Biochemist: The target is a leucine-rich repeat domain-containing protein from an unclassified Paenibacillus.

Target sequence: MNKNDDESLTKEDLESLTDVFLSGKGIKSLQGLEYAVNVTTLDLSRNPINDLSPLAGLIKLRRLEAADNNIKDLAPVSKTTGLG

Starting minibinder: MARIYLRRFRRRRTGGEAVSYALIDDDDPDRRPLFHIYLDVPDRDVKEQLLEMGRREARRLGLEVVEEVYYVN

Predicted complex (target, then binder):
């Protein structure tokens, strides 16, 4: 039985994250973060990010810190208030 | 019980402004936000979008909105 552990391990690692602190990491794209479905706290400050679309399905996201970014549209996170 | 907090942090030295939208249960002794977005970006329109998101959510949930302005150095 052969399995590609890299893909399985990477997705599993992202699913285990609840607190993600990426401040000042030179990040331009959040691609891949859509797999972090259990994230509750996310700090994206000081990164050249402008596209939040990978965050649209993160319904557990409760705290977002975004300083010193190029963000111009919050639509992807406008529906993460799934409290009711 | 819970309220929506819309906050502006105006910086006297630079004239810049950060904004936040938070949902806080006033009965929680820790007052840890159940939901919180903080933005400190130059784009004024996206900051107003955040505050309007908070007002819209307050209307949807029937919650009081608390608006606060802080002046910082």
């Amino acid at each position: 039985m052969n399995k590609n552990d890299d893909e399985s391990l990477t997705k599993e690692d992202l699913e285990s994250l609840t607190d993600v602190f990426l401040s000042g990491k030179g990040i331009k794209s959040l691609q891949g973060l859509e797999y972090a479905v259990n994230v509750t706290t996310l700090d994206l400050s000081r990164n050249p990010i402008n596209d939040l679309s990978p965050l649209a399905g993160l319904i557990k996201l409760r705290r977002l810190e975004a300083a010193d970014n190029n963000i111009k549209d919050l639509a992807p996170v406008s529906k993460t208030t799934g409290l009711g | 019980m819970a309220r929506i907090y819309l906050r502006r942090f105006r910086r006297r030295r630079t004239g810049g402004e950060a904004v936040s939208y938070a949902l806080i249960d006033d009965d929680d002794p820790d007052r840890r936000p159940l939901f919180h977005i903080y933005l400190d970006v130059p784009d004024r329109d996206v900051k107003e979008q955040l505050l309007e998101m908070g007002r819209r959510e307050a209307r949807r949930l029937g919650l009081e909105v608390v608006e606060e302005v802080y002046y910082v150095n």

Structural biologist: All structures and outcomes here are predictions, with no binding measured.

Biochemist: The first trial makes the binder edits Tyr38→Asn in strand 3 and Met53→Ile in the helix. What happens?

Structural biologist: Tyr38 pairs its backbone with target Leu64 and Ala66 and rests against Glu65; Met53 touches target Leu74 and Ser78. Computed binding goes down, so the start remains our template, the best design so far. No reliable complex emerges to explain why.

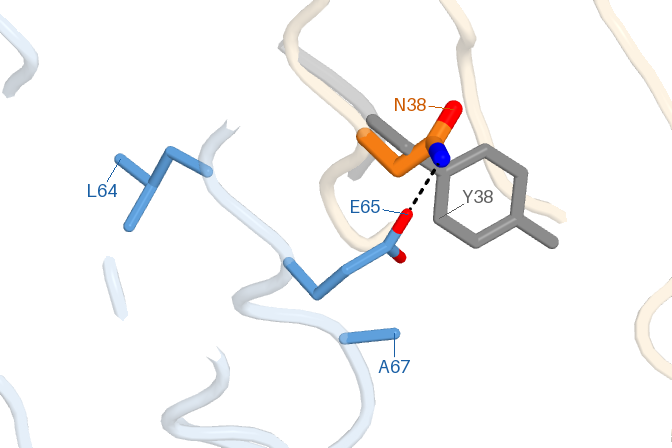
Tyr38→Asn near target Leu64, Glu65 and Ala67, with the old side chain gray, the new orange and the target blue. Each close-up shows one of several predicted models, with close polar atoms joined by dashes; a bond that most other predictions lack is treated as absent in the text.

Biochemist: What about Leu39→Met in strand 3 with Gln49→Trp in the helix?

Structural biologist: Both original residues touch target Leu74, and Gln49 hydrogen-bonds to its backbone and to target Asp73. Computed binding drops sharply. The binder's placement is uncertain, but tryptophan may be too bulky to replace those bonds.

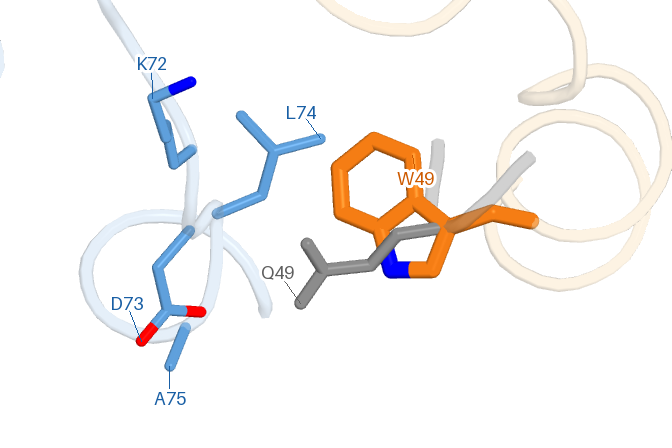
Gln49→Trp, overlaid on the template's pose, beside target Asp73 and Leu74.

Biochemist: And Tyr38→Ile with Arg60→Glu?

Structural biologist: Tyr38 lies along the target's strand, while helical Arg60 grazes target Gly84. This variant is less likely to bind, by the model. Without a dependable pose, neither edit can be singled out.

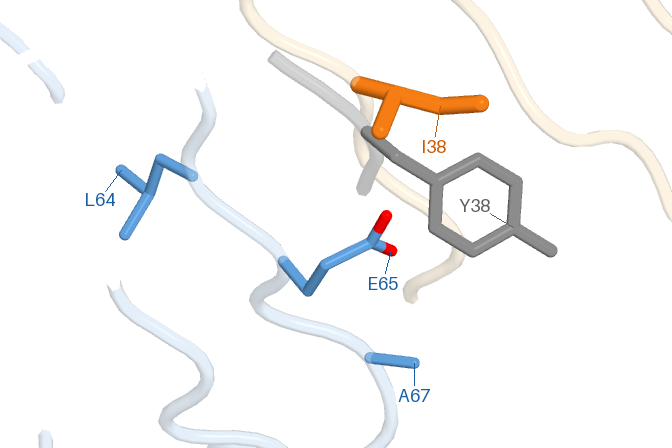
Tyr38→Ile facing target Leu64, Glu65 and Ala67.

Biochemist: How do Leu39→Tyr and Arg60→Val fare?

Structural biologist: They replace residues touching target Leu74 and, faintly, Gly84. Computed binding goes down. The new contacts are unclear, though tyrosine might crowd the space leucine fills.

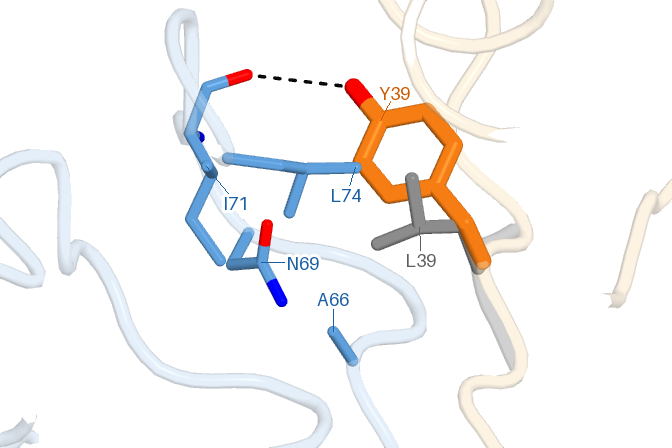
Leu39→Tyr near target Ala66, Ile71 and Leu74.

Biochemist: What of Leu23→Gln in strand 2 and Leu34→Phe in strand 3?

Structural biologist: These leucines only brush target Leu83 and Arg62, respectively. Computed binding falls, and the docking is uncertain. Such light contacts don't explain the loss.

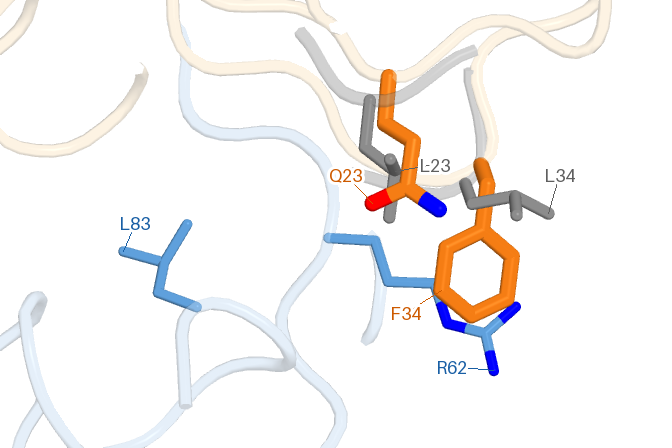
Leu34→Phe and Leu23→Gln with target Arg62 and Leu83.

Biochemist: Suppose the edits are Tyr38→Pro and Leu39→Ile?

Structural biologist: Tyr38 bonds to the backbone of target Leu64 and Ala66, and Leu39 meets target Leu74. The model finds binding less likely and settles on no arrangement. Proline lacks a backbone amide hydrogen, so it plausibly interrupts strand pairing.

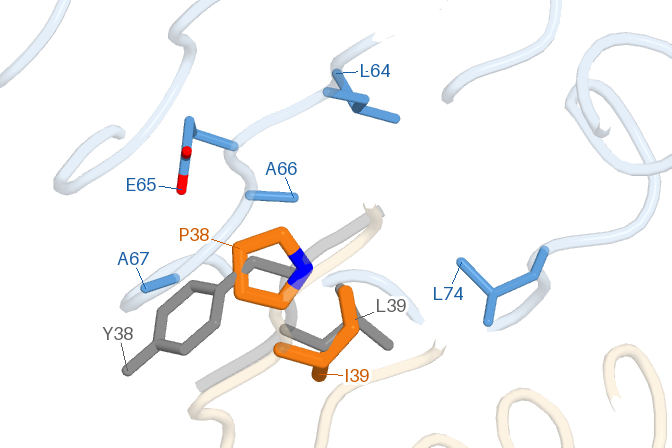
Tyr38→Pro and Leu39→Ile opposite target Leu64, Ala66 and Leu74.

Biochemist: Still in strand 3, what about His36→Phe with Ile37→Met?

Structural biologist: His36 pairs with the backbone of target Arg62 and Leu64 and hydrogen-bonds to Arg63; Ile37 touches target Leu64. Computed binding goes up, making this the template. Phe36 loses the Arg63 hydrogen bond but keeps the pairing and lies against target Arg63 and Glu65. Met37 reaches target Val77 as well as Leu64. Broader nonpolar contact probably helps, through either edit or both.

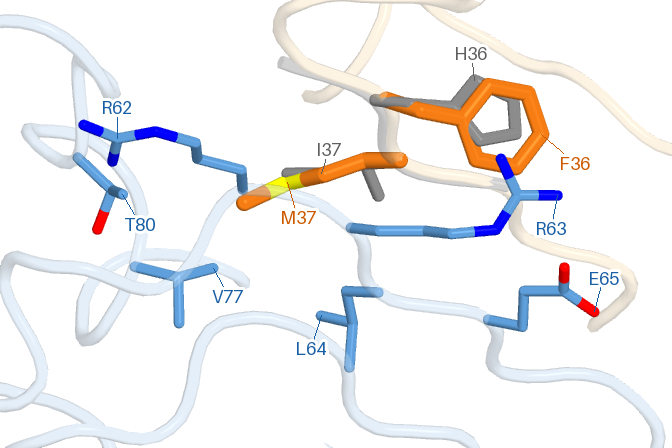
His36→Phe and Ile37→Met with target Arg63, Leu64, Glu65 and Val77.

Biochemist: What follows from Asp40→Glu in strand 3 and Leu50→Ile in the helix?

Structural biologist: Asp40 makes backbone bonds to target Ala66 and Asp68 and touches Ala67; Leu50 sits against target Leu74. Computed binding falls steeply, leaving no trustworthy pose. A longer acid might be repelled by target Asp68, and isoleucine's branching may suit the helix poorly.

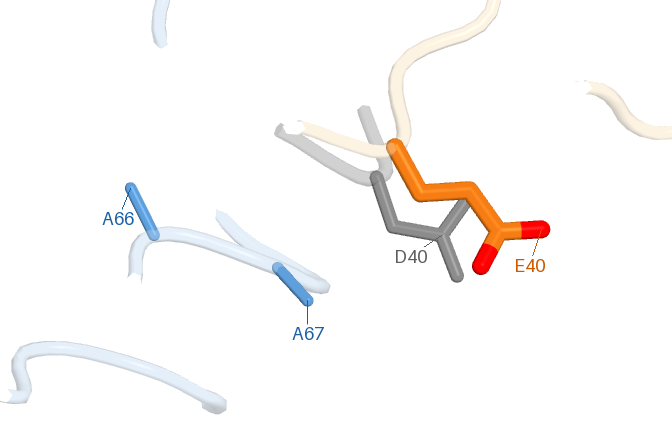
Asp40→Glu beside target Ala66 and Ala67.

Biochemist: And the helix edits Gln49→Tyr and Arg56→Tyr?

Structural biologist: Gln49 touches target Leu74 and bonds to its backbone, while Arg56 has no lasting contact. By the model, binding is far less likely. The geometry is unresolved, but a ring probably cannot stand in for glutamine's amide.

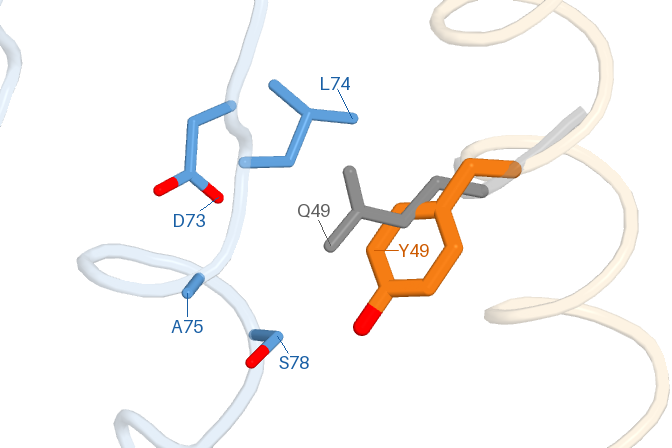
Gln49→Tyr near target Asp73, Leu74 and Ser78.

Biochemist: What do Tyr21→Leu in strand 2 and Met53→Phe do?

Structural biologist: Tyr21 has no consistent partner, and Met53 touches target Leu74 and Ser78. Computed binding rises, and both edits join the template. Leu21 and Phe53 now meet target Leu83, with Phe53 keeping Ser78 but leaving Leu74. Binder Ile4 and Glu57 also close on Leu83, and Glu57 bonds to its backbone. Together they seem to form a pocket for this hydrophobic side chain.

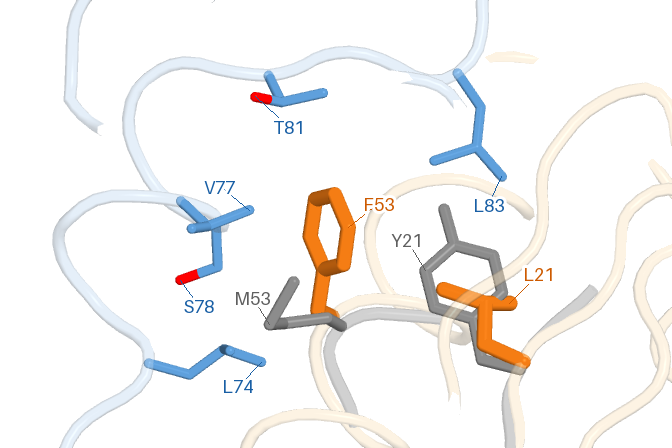
Met53→Phe and Tyr21→Leu with target Leu74, Ser78 and Leu83.

Biochemist: How about Leu21→Phe with Arg60→Lys?

Structural biologist: Leu21 touches target Leu83, and Arg60 now hydrogen-bonds to the backbone of target Gly84. Computed binding goes down a long way. Lys60 holds no stable contact. Phe21 still meets Leu83, joined by binder Leu61, but binder Ile4 and Phe53 lose it. The ring may distort the pocket, and the shorter lysine may not reach Gly84.

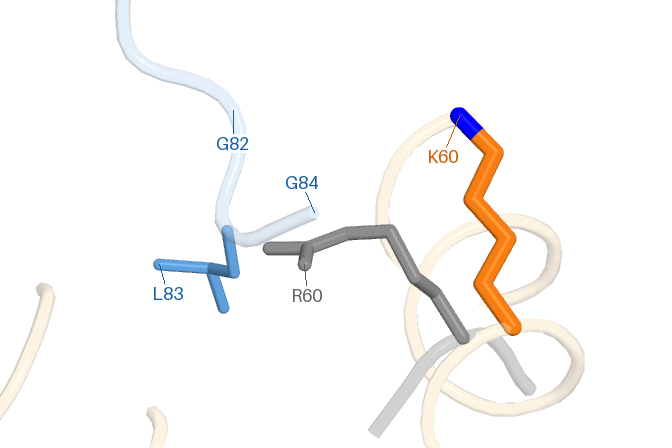
Arg60→Lys beside target Gly82, Leu83 and Gly84.

Biochemist: And Ile4→Asp in strand 1 with Gln49→Arg?

Structural biologist: Ile4 contacts target Leu83, and Gln49 bonds to target Leu74's backbone. The model makes this variant much less likely to bind and cannot place it reliably. Burying a charge beside Leu83 could be costly, as could losing glutamine's fit.

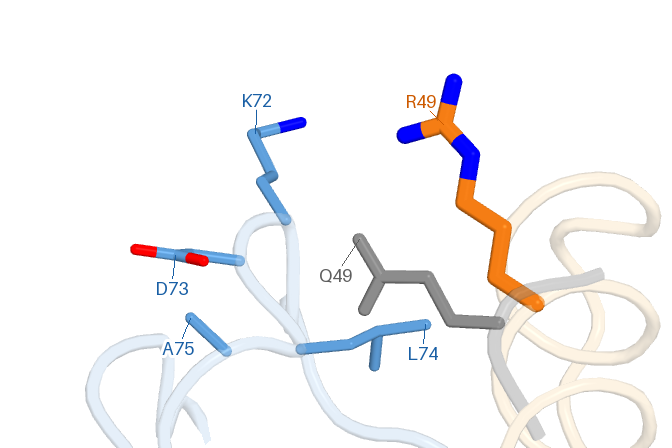
Gln49→Arg near target Lys72, Asp73 and Leu74.

Biochemist: What about Asp40→Arg with the loop edit Asp43→Asn?

Structural biologist: Asp40 pairs with target Ala66 and Asp68, and Asp43 rests on target Lys72. Binding is more likely, by the model, so this becomes the template. Arg40 keeps the pairing and adds a salt bridge to Asp68, while Asn43 skims target Ile71 and Lys72. Binder Gln49 regains its bond to target Asp73 and Phe53 reaches target Thr81, though binder Val46 loses target Asp73 and Leu74. Complementary charge is a likely reason, but Arg40 isn't tested alone.

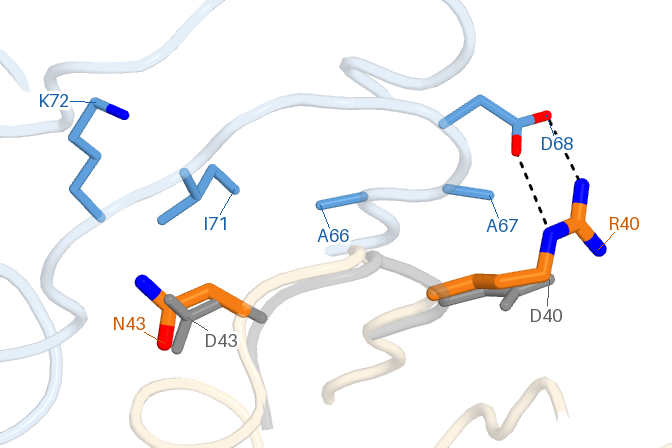
Asp40→Arg and Asp43→Asn with target Asp68, Ile71 and Lys72.

Biochemist: What comes of Val41→Thr in strand 3 and Lys47→Arg in the helix?

Structural biologist: Val41 touches target Asn69; Lys47 has no regular target partner. Computed binding goes up, and the template takes both. Neither new residue holds onto the target, although binder Leu39 regains target Leu74. The contacts offer no clear explanation.

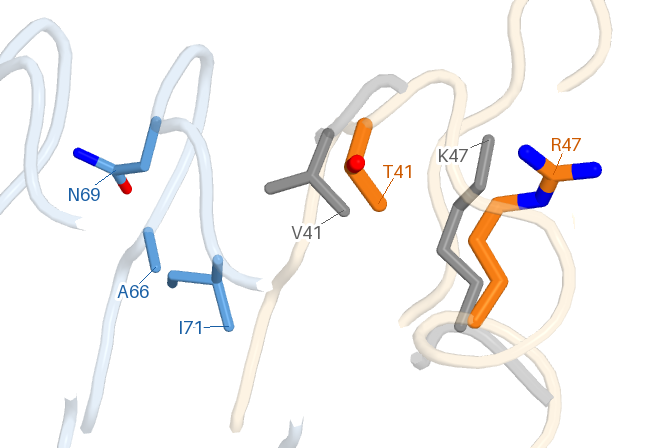
Val41→Thr and Lys47→Arg with target Ala66, Asn69 and Ile71.

Biochemist: And Leu34→Tyr with Leu50→Phe?

Structural biologist: Leu34 grazes target Arg62, and Leu50 contacts target Leu74. Computed binding drops heavily. Both rings keep those partners and some packing appears elsewhere, but binder Arg40, Glu57 and Arg60 lose their bonds to the backbone of target Ala66, Leu83 and Gly84, respectively. The larger Phe50 may wedge the surfaces out of alignment.

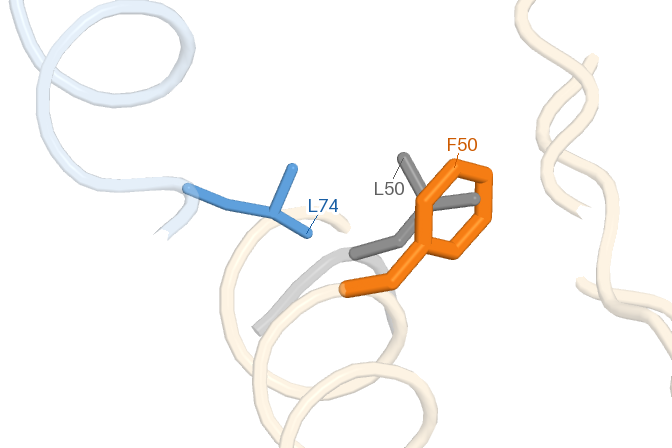
Leu50→Phe against target Leu74.

Biochemist: What happens with Met37→Ala and Leu50→Pro?

Structural biologist: Met37 spans target Leu64 and Val77, and Leu50 meets target Leu74. Binding becomes far less likely in the model, with no credible complex, so the template stands. Alanine probably leaves a gap, and proline may break the helix.

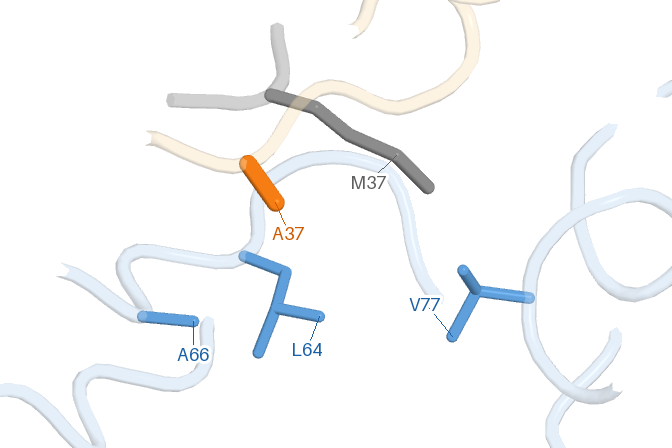
Met37→Ala near target Leu64, Ala66 and Val77.

Biochemist: Which design comes out best?

Structural biologist: The one carrying Tyr21→Leu, His36→Phe, Ile37→Met, Asp40→Arg, Val41→Thr, Asp43→Asn, Lys47→Arg and Met53→Phe. Its computed binding is far above the start's, and its interface is confidently predicted.

Final sequence: MARIYLRRFRRRRTGGEAVSLALIDDDDPDRRPLFFMYLRTPNRDVREQLLEFGRREARRLGLEVVEEVYYVN

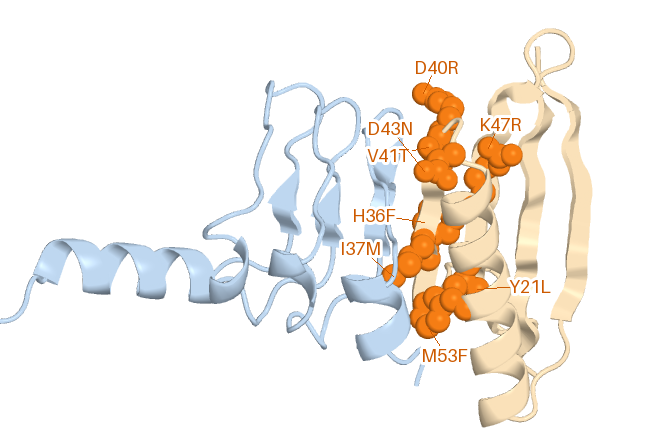
The final complex, with the target pale blue, the binder pale orange and changed side chains as orange spheres.

Biochemist: So what does this target want from a binder?

Structural biologist: The predictions favor a strand whose positions 36, 38 and 40 pair with the target backbone from Arg62 to Asp68, with aromatic rings at 36 and 38 and arginine at 40 facing Asp68. They favor a long nonpolar side chain at 37 for target Leu64 and Val77, and leucines at 39 and 50 plus a hydrogen-bonding glutamine at 49 around target Leu74. Target Leu83 is best enclosed by binder Ile4, Leu21, Leu23, Phe35 and Phe53, with Glu57 and Arg60 bonding to the nearby target backbone.

Because the edits come in pairs, individual preferences are inferences. Still, the predictions argue against proline in the pairing strand or helix, bulky replacements at 49, phenylalanine at 21 or 50, and polar substitutions in the pocket around target Leu83.